Reshaping a nanobody against alanine–tRNA ligase

Our target is alanine–tRNA ligase from unclassified Pelagibacteraceae, possibly a single domain of it: MLYLEDNYKKEFQTSIIKTIENKIFLKETFFYARSGGQPGDQGTITIENKKLNVIDTVKEEGLFAHIVDQEVNISEGTLISAKILWEKRHRHMRMHTTMHLLCSVLPFYVTGGQIGYEKSRIDFDLGENKYDVQILESQINKLIEEDHMVSYQWITKQELDANPSLVRTLSVQPPNVSGKIRLVKIGEIDLQPCGGTHVKTTKEIKKFKFIKFESKGKQNKRIHFKVED

Our starting binder is this nanobody, numbered sequentially rather than by an antibody scheme: QVQLVETGGGLVQPGGSLKLSCAASGSTIILYEMGWYRQAPGKQRELVATMNTIGNTNSEDSVKGRFTISRDNAKNTVYLQMNSLKPEDTAVYYCNARRLFGFASDYWGQGTQVTVSS

Here is the predicted structure of the unmutated complex.
């Protein structure tokens, strides 16, 4: 999962492992595969003079399937150039880091989430707690303006088990990659496991905007939000 | 490391008022549940009032209606307004900053003495 090592690799060259119907499997990829509420990447794969549109990326049997908009039959070892649709990927990264900022000011378990291009949602188990939308919006935008660094560290499963305060979800286990779990650190304001893509600093989010609050059940209160330029 | 410094304690007559302040440094209080606790001689430390990061408060029954916790995020300071003081409110009052997730932590100030006596 090379995107875990570099969130900002937008273009790369690699070779084809195989093709099956409208799916292309690559030797190496920086495309994000749909997971954890973050959409799979879109983009293009270019082979000589032909450009193929990647409309989604998913994980299948330990490999990443780059789903294109036509059936393909391309030989193993064929060299390709790939481009990620950066406008969408970067918006998803801004949204994802914003969710972590919301976690930093809302000390409750996360019960769900979905990242979108236009808007996103995150669900918390708020219990009987209430919040002031204007205060929440001001708090998040203050953290954005303070421009905190986003960094990464890897820990073992044993280290995670010794630190249960790191886990923000009730029912979803953190991604385990070869016995390691990646933590996303935002300055000194948030630290949690996450396998998604993030911006380099909080100021890159630009502006947080609350859209609406929705109750989806006793233990599932939903916050809809967007990021603005 | 968060540092918490309480001020505003002292001697007051029954029925009087005091306002305690807790100045925080080293981190912003918007990330913390802030609280006031007290400990009378020979007793265990007990909760007085808390305020979570989104402004919801909780107080012990014995101080409800008399004590009010508040915060000023711009000054990085939390307050305890104590009215209608009684001799049983005599204690050392401690400020607490607590964080349950991520950089989990539990910081305490050194305390300030409040004495309610004729």
């Amino acid at each position: 999962m090379l995107y875990l090592e570099d969130n900002y690799k937008k273009e790369f060259q690699t070779s084809i492992i195989k093709t099956i119907e409208n799916k292309i499997f690559l030797k190496e990829t920086f495309f994000y595969a749909r997971s954890g509420g973050q959409p799979g990447d879109q983009g293009t794969i270019t082979i000589e003079n032909k450009k193929l549109n990647v409309i989604d990326t998913v994980k299948e049997e330990g490999l990443f399937a780059h789903i294109v908009d036509q059936e393909v039959n391309i030989s193993e070892g064929t060299l390709i150039s790939a481009k990620i649709l950066w406008e969408k990927r970067h918006r998803h990264m801004r949204m994802h880091t914003t969710m972590h900022l919301l976690c930093s000011v809302l000390p409750f378990y996360v019960t769900g989430g979905q990242i979108g291009y236009e808007k996103s949602r995150i669900d918390f188990d708020l219990g009987e707690n209430k919040y002031d939308v204007q205060i929440l919006e001001s708090q998040i935008n203050k953290l954005i303006e303070e421009d905190h660094m986003v960094s990464y560290q890897w820990i073992t499963k044993q280290e995670l088990d010794a630190n249960p305060s790191l886990v923000r979800t009730l029912s979803v286990q953190p991604p385990n990659v070869s016995g390691k779990i990646r933590l996303v650190k935002i300055g000194e304001i948030d630290l949690q496991p996450c396998g998604g893509t993030h911006v380099k600093t909080t100021k890159e989010i630009k502006k947080f905007k609350f859209i609406k609050f929705e109750s989806k059940g006793k233990q599932n209160k939903r916050i809809h939000f967007k990021v603005e330029d | 490391q968060v540092q918490l410094v309480e001020t505003g304690g002292g001697l007051v007559q029954p029925g009087g008022s005091l306002k305690l302040s807790c100045a925080a440094s080293g981190s912003t209080i918007i990330l913390y549940e802030m609280g006031w606790y007290r400990q009378a001689p020979g007793k265990q430390r007990e909760l007085v009032a808390t305020m979570n990061t989104i402004g919801n408060t909780n107080s012990e029954d014995s101080v409800k209606g008399r004590f009010t916790i508040s915060r000023d995020n711009a000054k990085n300071t939390v307050y305890l307004q104590m009215n209608s003081l009684k001799p049983e409110d005599t204690a050392v009052y401690y400020c607490n900053a607590r964080r349950l997730f991520g950089f989990a932590s539990d910081y305490w100030g050194q305390g300030t003495q409040v004495t309610v006596s004729s």

All structures here are computer models, and the binding outcomes are predicted from them, not measured.

We begin with three substitutions in the binder: I54E, R99Y and G102M. Ile54, in CDR2, rests against target Leu106, Phe108 and Tyr131. In CDR3, Arg99 hydrogen-bonds to the backbone of target Glu188 and Ile189, and Gly102 makes a backbone-to-backbone hydrogen bond with target Ser165. Relative to the start, this trio seems, in the model, to strongly disfavor complex formation. No reliable pose emerges, though a charge among hydrophobic side chains is one plausible cost.

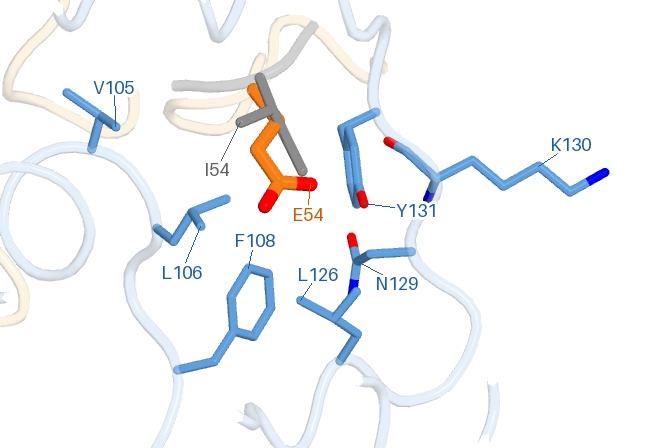
I54E, overlaid on the earlier pose near target Leu106, Phe108 and Tyr131, with the old side chain gray, the new one orange and target residues blue. Here and below, any dashes link polar atoms that lie close in one sampled model; the description keeps to bonds found in a majority of the models.

Next, I54M comes with F101D and F103W in CDR3. Phe101 lies against target Pro107, Phe108, Tyr109 and Arg168, while Phe103 covers target Lys185 and Glu188 through Leu191. My guess, from the prediction, is that this candidate greatly weakens binding. Its placement is uncertain, but aspartate seems a poor replacement for a ring on a largely nonpolar patch.

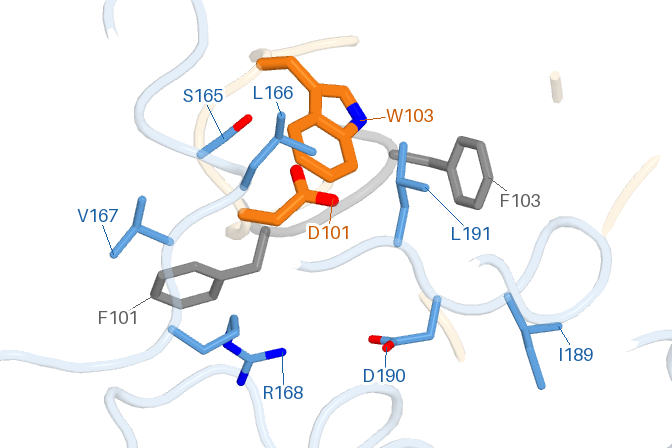
F103W and F101D, overlaid on the earlier pose near target Arg168, Ile189 and Leu191.

Now take I30L, L100I and F101L. Ile30, in CDR1, touches target Leu143, Leu100 grazes target Ser165, and Phe101 occupies the patch around target Phe108. This variant looks like a far worse predicted binder than the start. All three stay hydrophobic, so shape may matter, but there is no dependable pose to tell us.

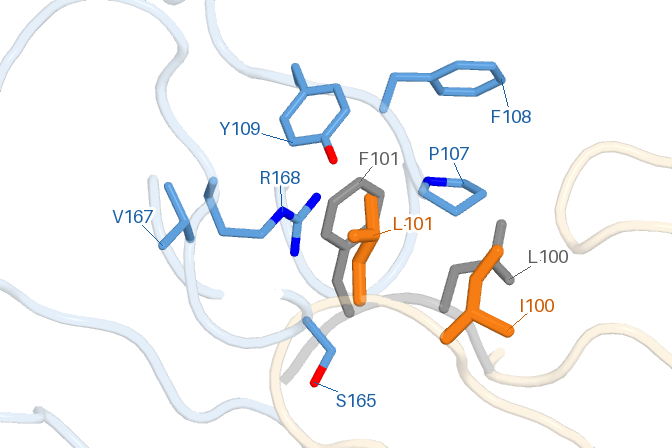
F101L and L100I near target Phe108, Tyr109 and Ser165.

I30L returns, with T53P and G102H. Thr53, in CDR2, hydrogen-bonds to the backbone of target Val105 and uses its own backbone to bond with target Gln139. Following these substitutions, the binder is expected to hold the target much less tightly. The model cannot place it with confidence. Proline has neither a hydroxyl nor a backbone NH, which may contribute.

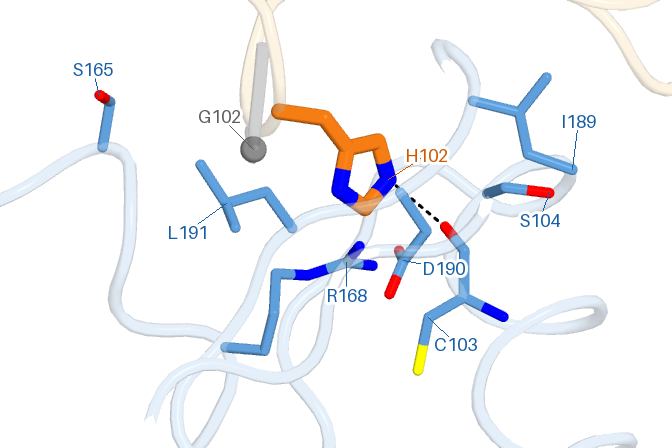
G102H near target Ser165, Asp190 and Leu191.

Consider N56T, L100M and F103K. Asn56, in CDR2, leans on target Asn129 and hydrogen-bonds to the backbone of target Lys130, while Phe103 reaches target Ile189 and Leu191. Our calculations indicate that the combination strongly disfavors complex formation. We get no trustworthy pose, though losing the ring at 103 could be costly.

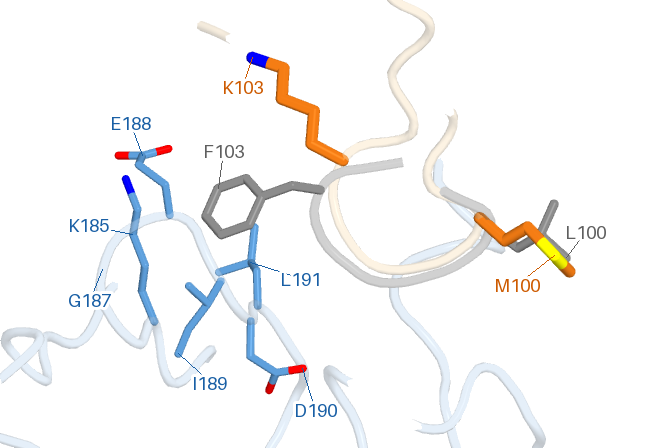
F103K and L100M, with target Lys185, Ile189 and Leu191.

Then comes F101M, replacing the ring against target Pro107, Phe108, Tyr109 and Arg168. Here is the computed call: binding is up, and this becomes the best design so far. Met101 keeps the same partners, while binder Thr53 loses its bond to target Gln139. The contacts don't explain the gain, but a flexible nonpolar chain may fit this surface more comfortably.

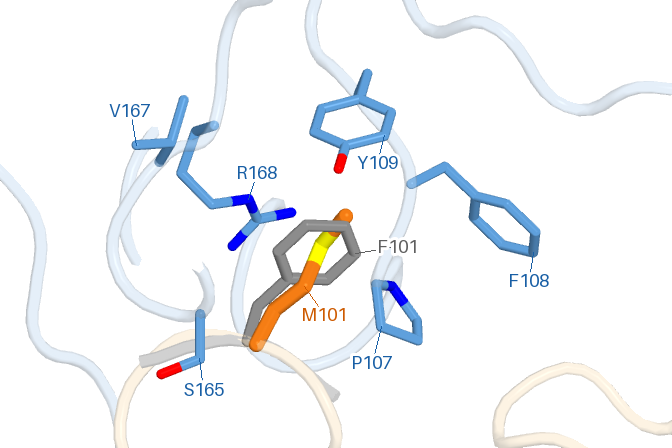
F101M beside target Pro107, Phe108, Tyr109 and Arg168.

On that background we try N52Q, N56R and G102N. Asn52, in CDR2, hydrogen-bonds to target Asn129, Asn56 bonds to target Lys130, and Gly102 to target Ser165. Relative to the best design so far, the set is predicted to strongly disfavor complex formation. No convincing pose appears. Longer side chains might overshoot the asparagines' partners.

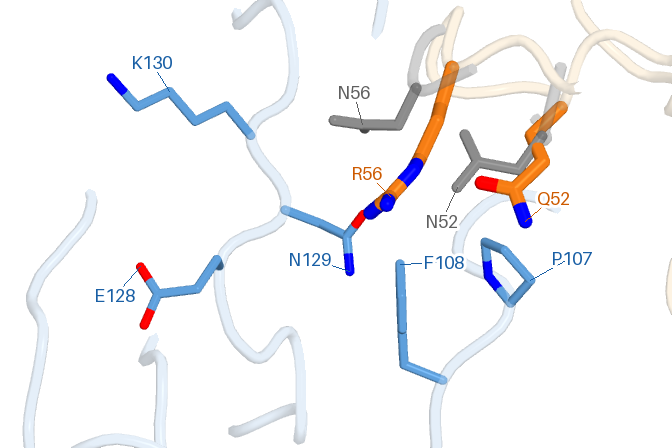
N56R and N52Q near target Asn129 and Lys130.

Another candidate combines I30L, N52D and F103I. Ile30 now touches target Val105, Gln139 and Leu143, Asn52 bonds to target Asn129, and Phe103 spans target Lys185 to Leu191. My guess from the model is that binding weakens sharply. Leu30 loses Val105, Asp52 only brushes Asn129, and Ile103 loses Lys185 and Ile189. Binder Gly102 gains a further bond to target Ser165, but CDR2 sheds other contacts, suggesting a generally looser fit.

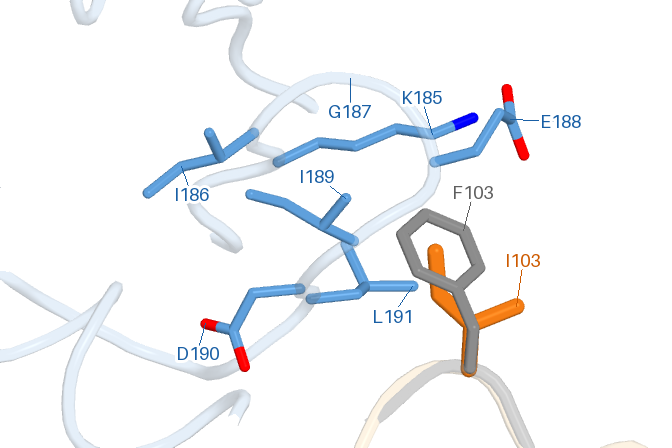
F103I near target Lys185 and Glu188 through Leu191.

We turn to L31Y, I54V and G102R. Leu31, in CDR1, sits against target Ser104 and Ile189, Ile54 against the patch around target Tyr131, and Gly102 against target Ser165. The variant looks, computationally, like a much worse binder than the best design so far. With no credible pose, we cannot single out a cause.

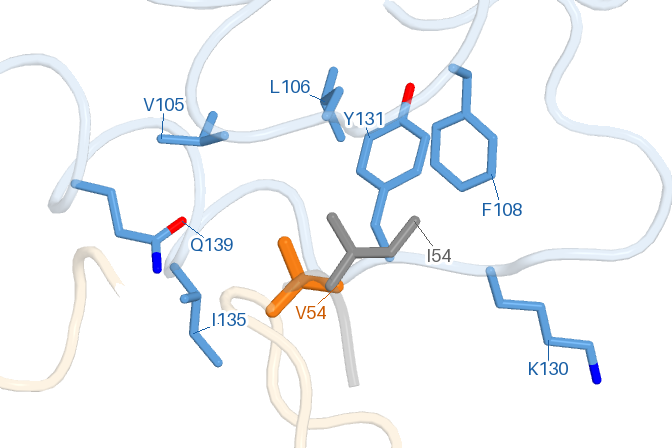
I54V near target Leu106, Phe108 and Tyr131.

What about I54L? Ile54 contacts target Leu106, Phe108, Asn129 and Tyr131. Following this substitution, the binder is expected to bind about as tightly as before, and we keep isoleucine. Leucine meets the same partners, so the site apparently accepts either branching pattern.

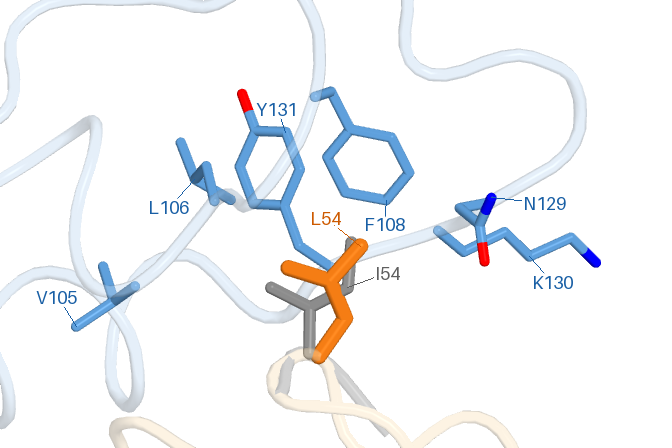
I54L beside target Leu106, Phe108, Asn129 and Tyr131.

Next are N52D, N56H and F103L, replacing both asparagines at target Asn129 and the ring over target Ile189. Our calculations indicate that these strongly disfavor complex formation. His56 bonds to Asn129 but loses the backbone bond to target Lys130, and Asp52 has no lasting contact. Leu103 no longer reaches target Lys185, and binder Ile54 leaves target Leu106. Aspartate cannot donate a hydrogen bond as asparagine does, which may be part of it.

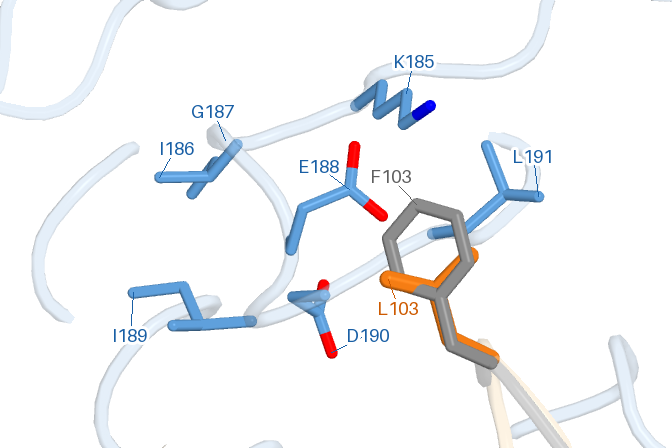
F103L near target Lys185, Ile189 and Leu191.

Now we try L31F, A104P and S105G. Leu31 touches target Ser104 and Ile189. In CDR3, Ala104 skims target Ser165, and Ser105 has no regular partner. The predicted call: binding is up, and all three are carried forward. Phe31 adds target Val105 and Leu143, Pro104 settles against Ser165, and Gly105 stays clear. The ring may fill a hydrophobic hollow while proline steadies the loop, but we can't divide the credit.

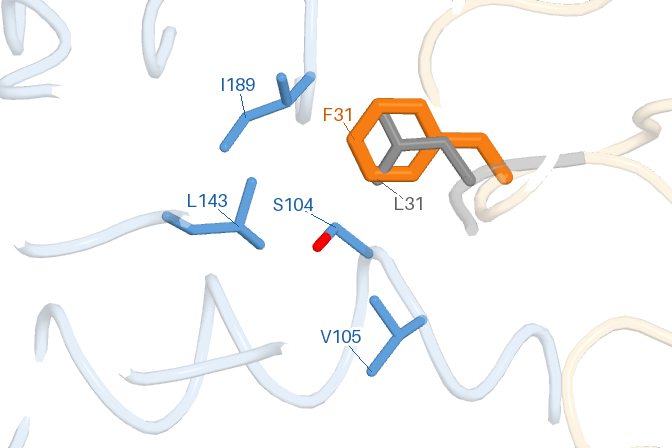
L31F among target Ser104, Val105, Leu143 and Ile189.

From there we make R99T, L100P and G102N. Arg99 bonds to the backbone of target Ile189, Leu100 grazes target Ser165, and Gly102 bonds to that serine. Relative to the best design so far, these seem in the model to strongly disfavor complex formation. The pose is unresolved. Adding a proline and removing a glycine could distort CDR3.

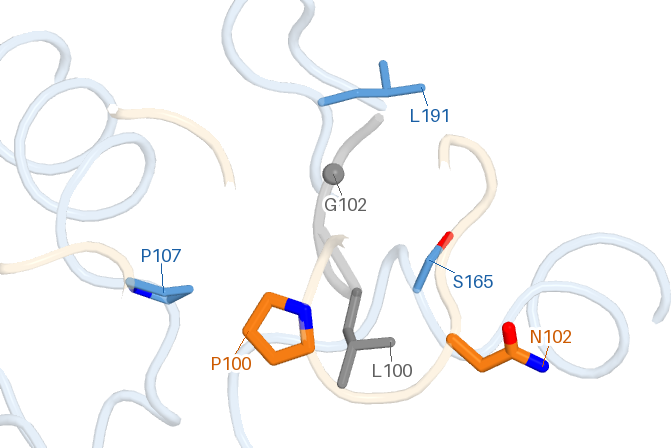
G102N and L100P, overlaid on the earlier pose near target Pro107, Ser165 and Leu191.

F31Y adds a hydroxyl to the ring lying among target Ser104, Val105, Leu143 and Ile189. My guess, given the prediction, is that it greatly weakens binding. Tyr31 keeps Leu143 and Ile189 but loses the other two. This substitution stands alone, so the cost belongs to it. Probably the hydroxyl is too polar or bulky for the hollow and displaces the ring.

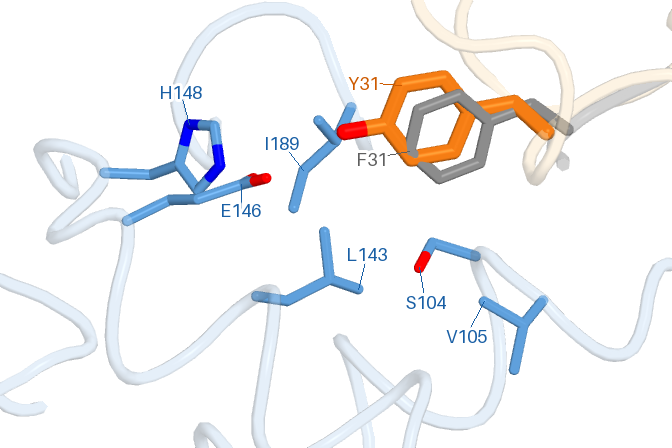
F31Y near target Ser104, Val105, Leu143 and Ile189.

We revisit I54L, with L100K and D106N. Ile54 here touches target Leu106, Phe108 and Tyr131, Leu100 hardly meets target Ser165, and Asp106, in CDR3, has no steady partner. This variant looks like a better predicted binder and becomes the best design so far. Leu54 adds target Asn129 and Lys130, while Lys100 and Asn106 remain peripheral. Since I54L alone was neutral earlier, the gain may involve the new background or the more positive CDR3. The contacts don't settle it.

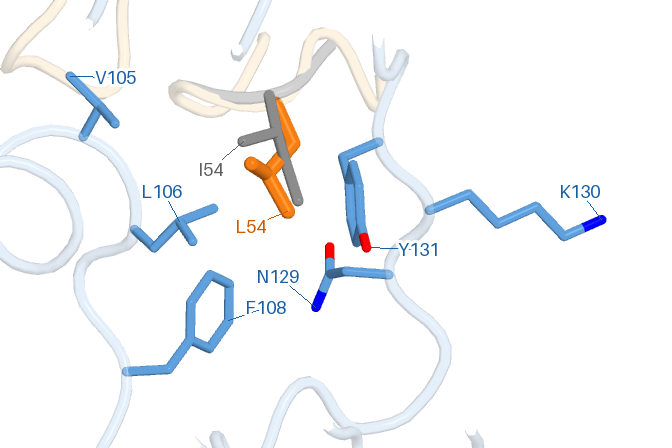
I54L beside target Phe108, Asn129, Lys130 and Tyr131.

Now consider N52L, R99K and P104I. Asn52 bonds to target Asn129, Arg99 to the backbone of target Ile189, and Pro104 rests on target Ser165. Following these substitutions, the binder is predicted to bind far less tightly. No pose is dependable. Leucine's side chain cannot hydrogen-bond, and lysine may not reproduce arginine's geometry.

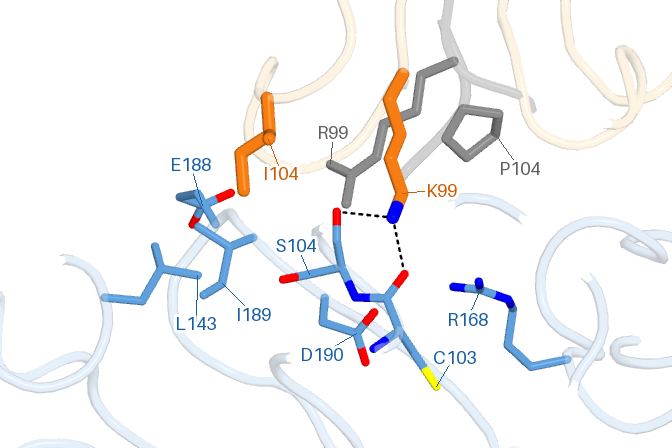
R99K and P104I, with target Arg168, Glu188 and Ile189.

Then we have F31S, T53S and G102R. Phe31 fills its hollow, Thr53 bonds to target Val105 and touches target Pro107, and Gly102 bonds to target Ser165. Our calculations indicate that the set disfavors complex formation. Ser31 touches only target Ser104, while Ser53 keeps the Val105 bond and adds one to target Gln139. Arg102 keeps Ser165 and adds hydrogen bonds to the backbone of target Cys103, Phe108 and Leu191. However, binder Asn52 and Leu54 lose target Asn129, and Leu54 also loses target Tyr131. The new bonds apparently cannot offset the emptied hollow and loosened CDR2.

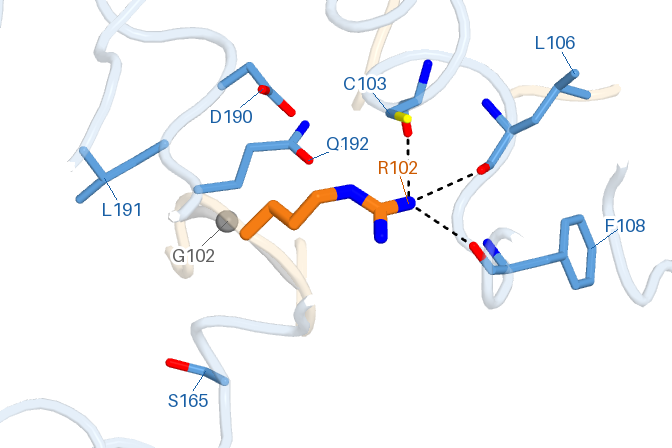
G102R near target Cys103, Phe108, Ser165 and Leu191.

The best design overall carries L31F, I54L, L100K, F101M, A104P, S105G and D106N. It has a confidently modeled interface and is predicted to bind far better than the start.

Its sequence is: QVQLVETGGGLVQPGGSLKLSCAASGSTIIFYEMGWYRQAPGKQRELVATMNTLGNTNSEDSVKGRFTISRDNAKNTVYLQMNSLKPEDTAVYYCNARRKMGFPGNYWGQGTQVTVSS

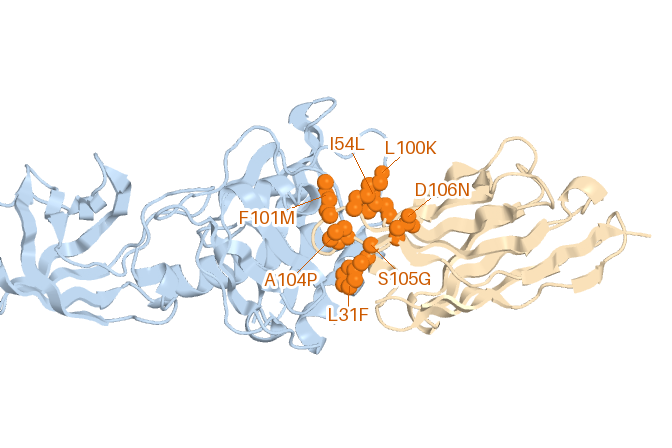
The final complex, with the target pale blue, the binder pale orange and side chains that differ from the start as orange spheres.

So what does this target want? The predictions favor hydrophobic side chains at four binder positions: phenylalanine at 31, against target Val105, Leu143 and Ile189; leucine or isoleucine at 54, against target Leu106, Phe108 and Tyr131; methionine at 101, against target Pro107 through Tyr109; and phenylalanine at 103, over target Ile189 and Leu191. Around these, they favor keeping the hydrogen bonds of binder Asn52, Thr53, Asn56, Arg99 and Gly102, most of them to the target's backbone. Binder positions 100 and 104 through 106 leave room for tuning.

The clearest thing to avoid is tyrosine at 31. Charges at the hydrophobic positions, and replacements for Phe103 or those hydrogen-bonding residues, also fare poorly in the predictions, but they were tried only in combination, so those cautions are less certain.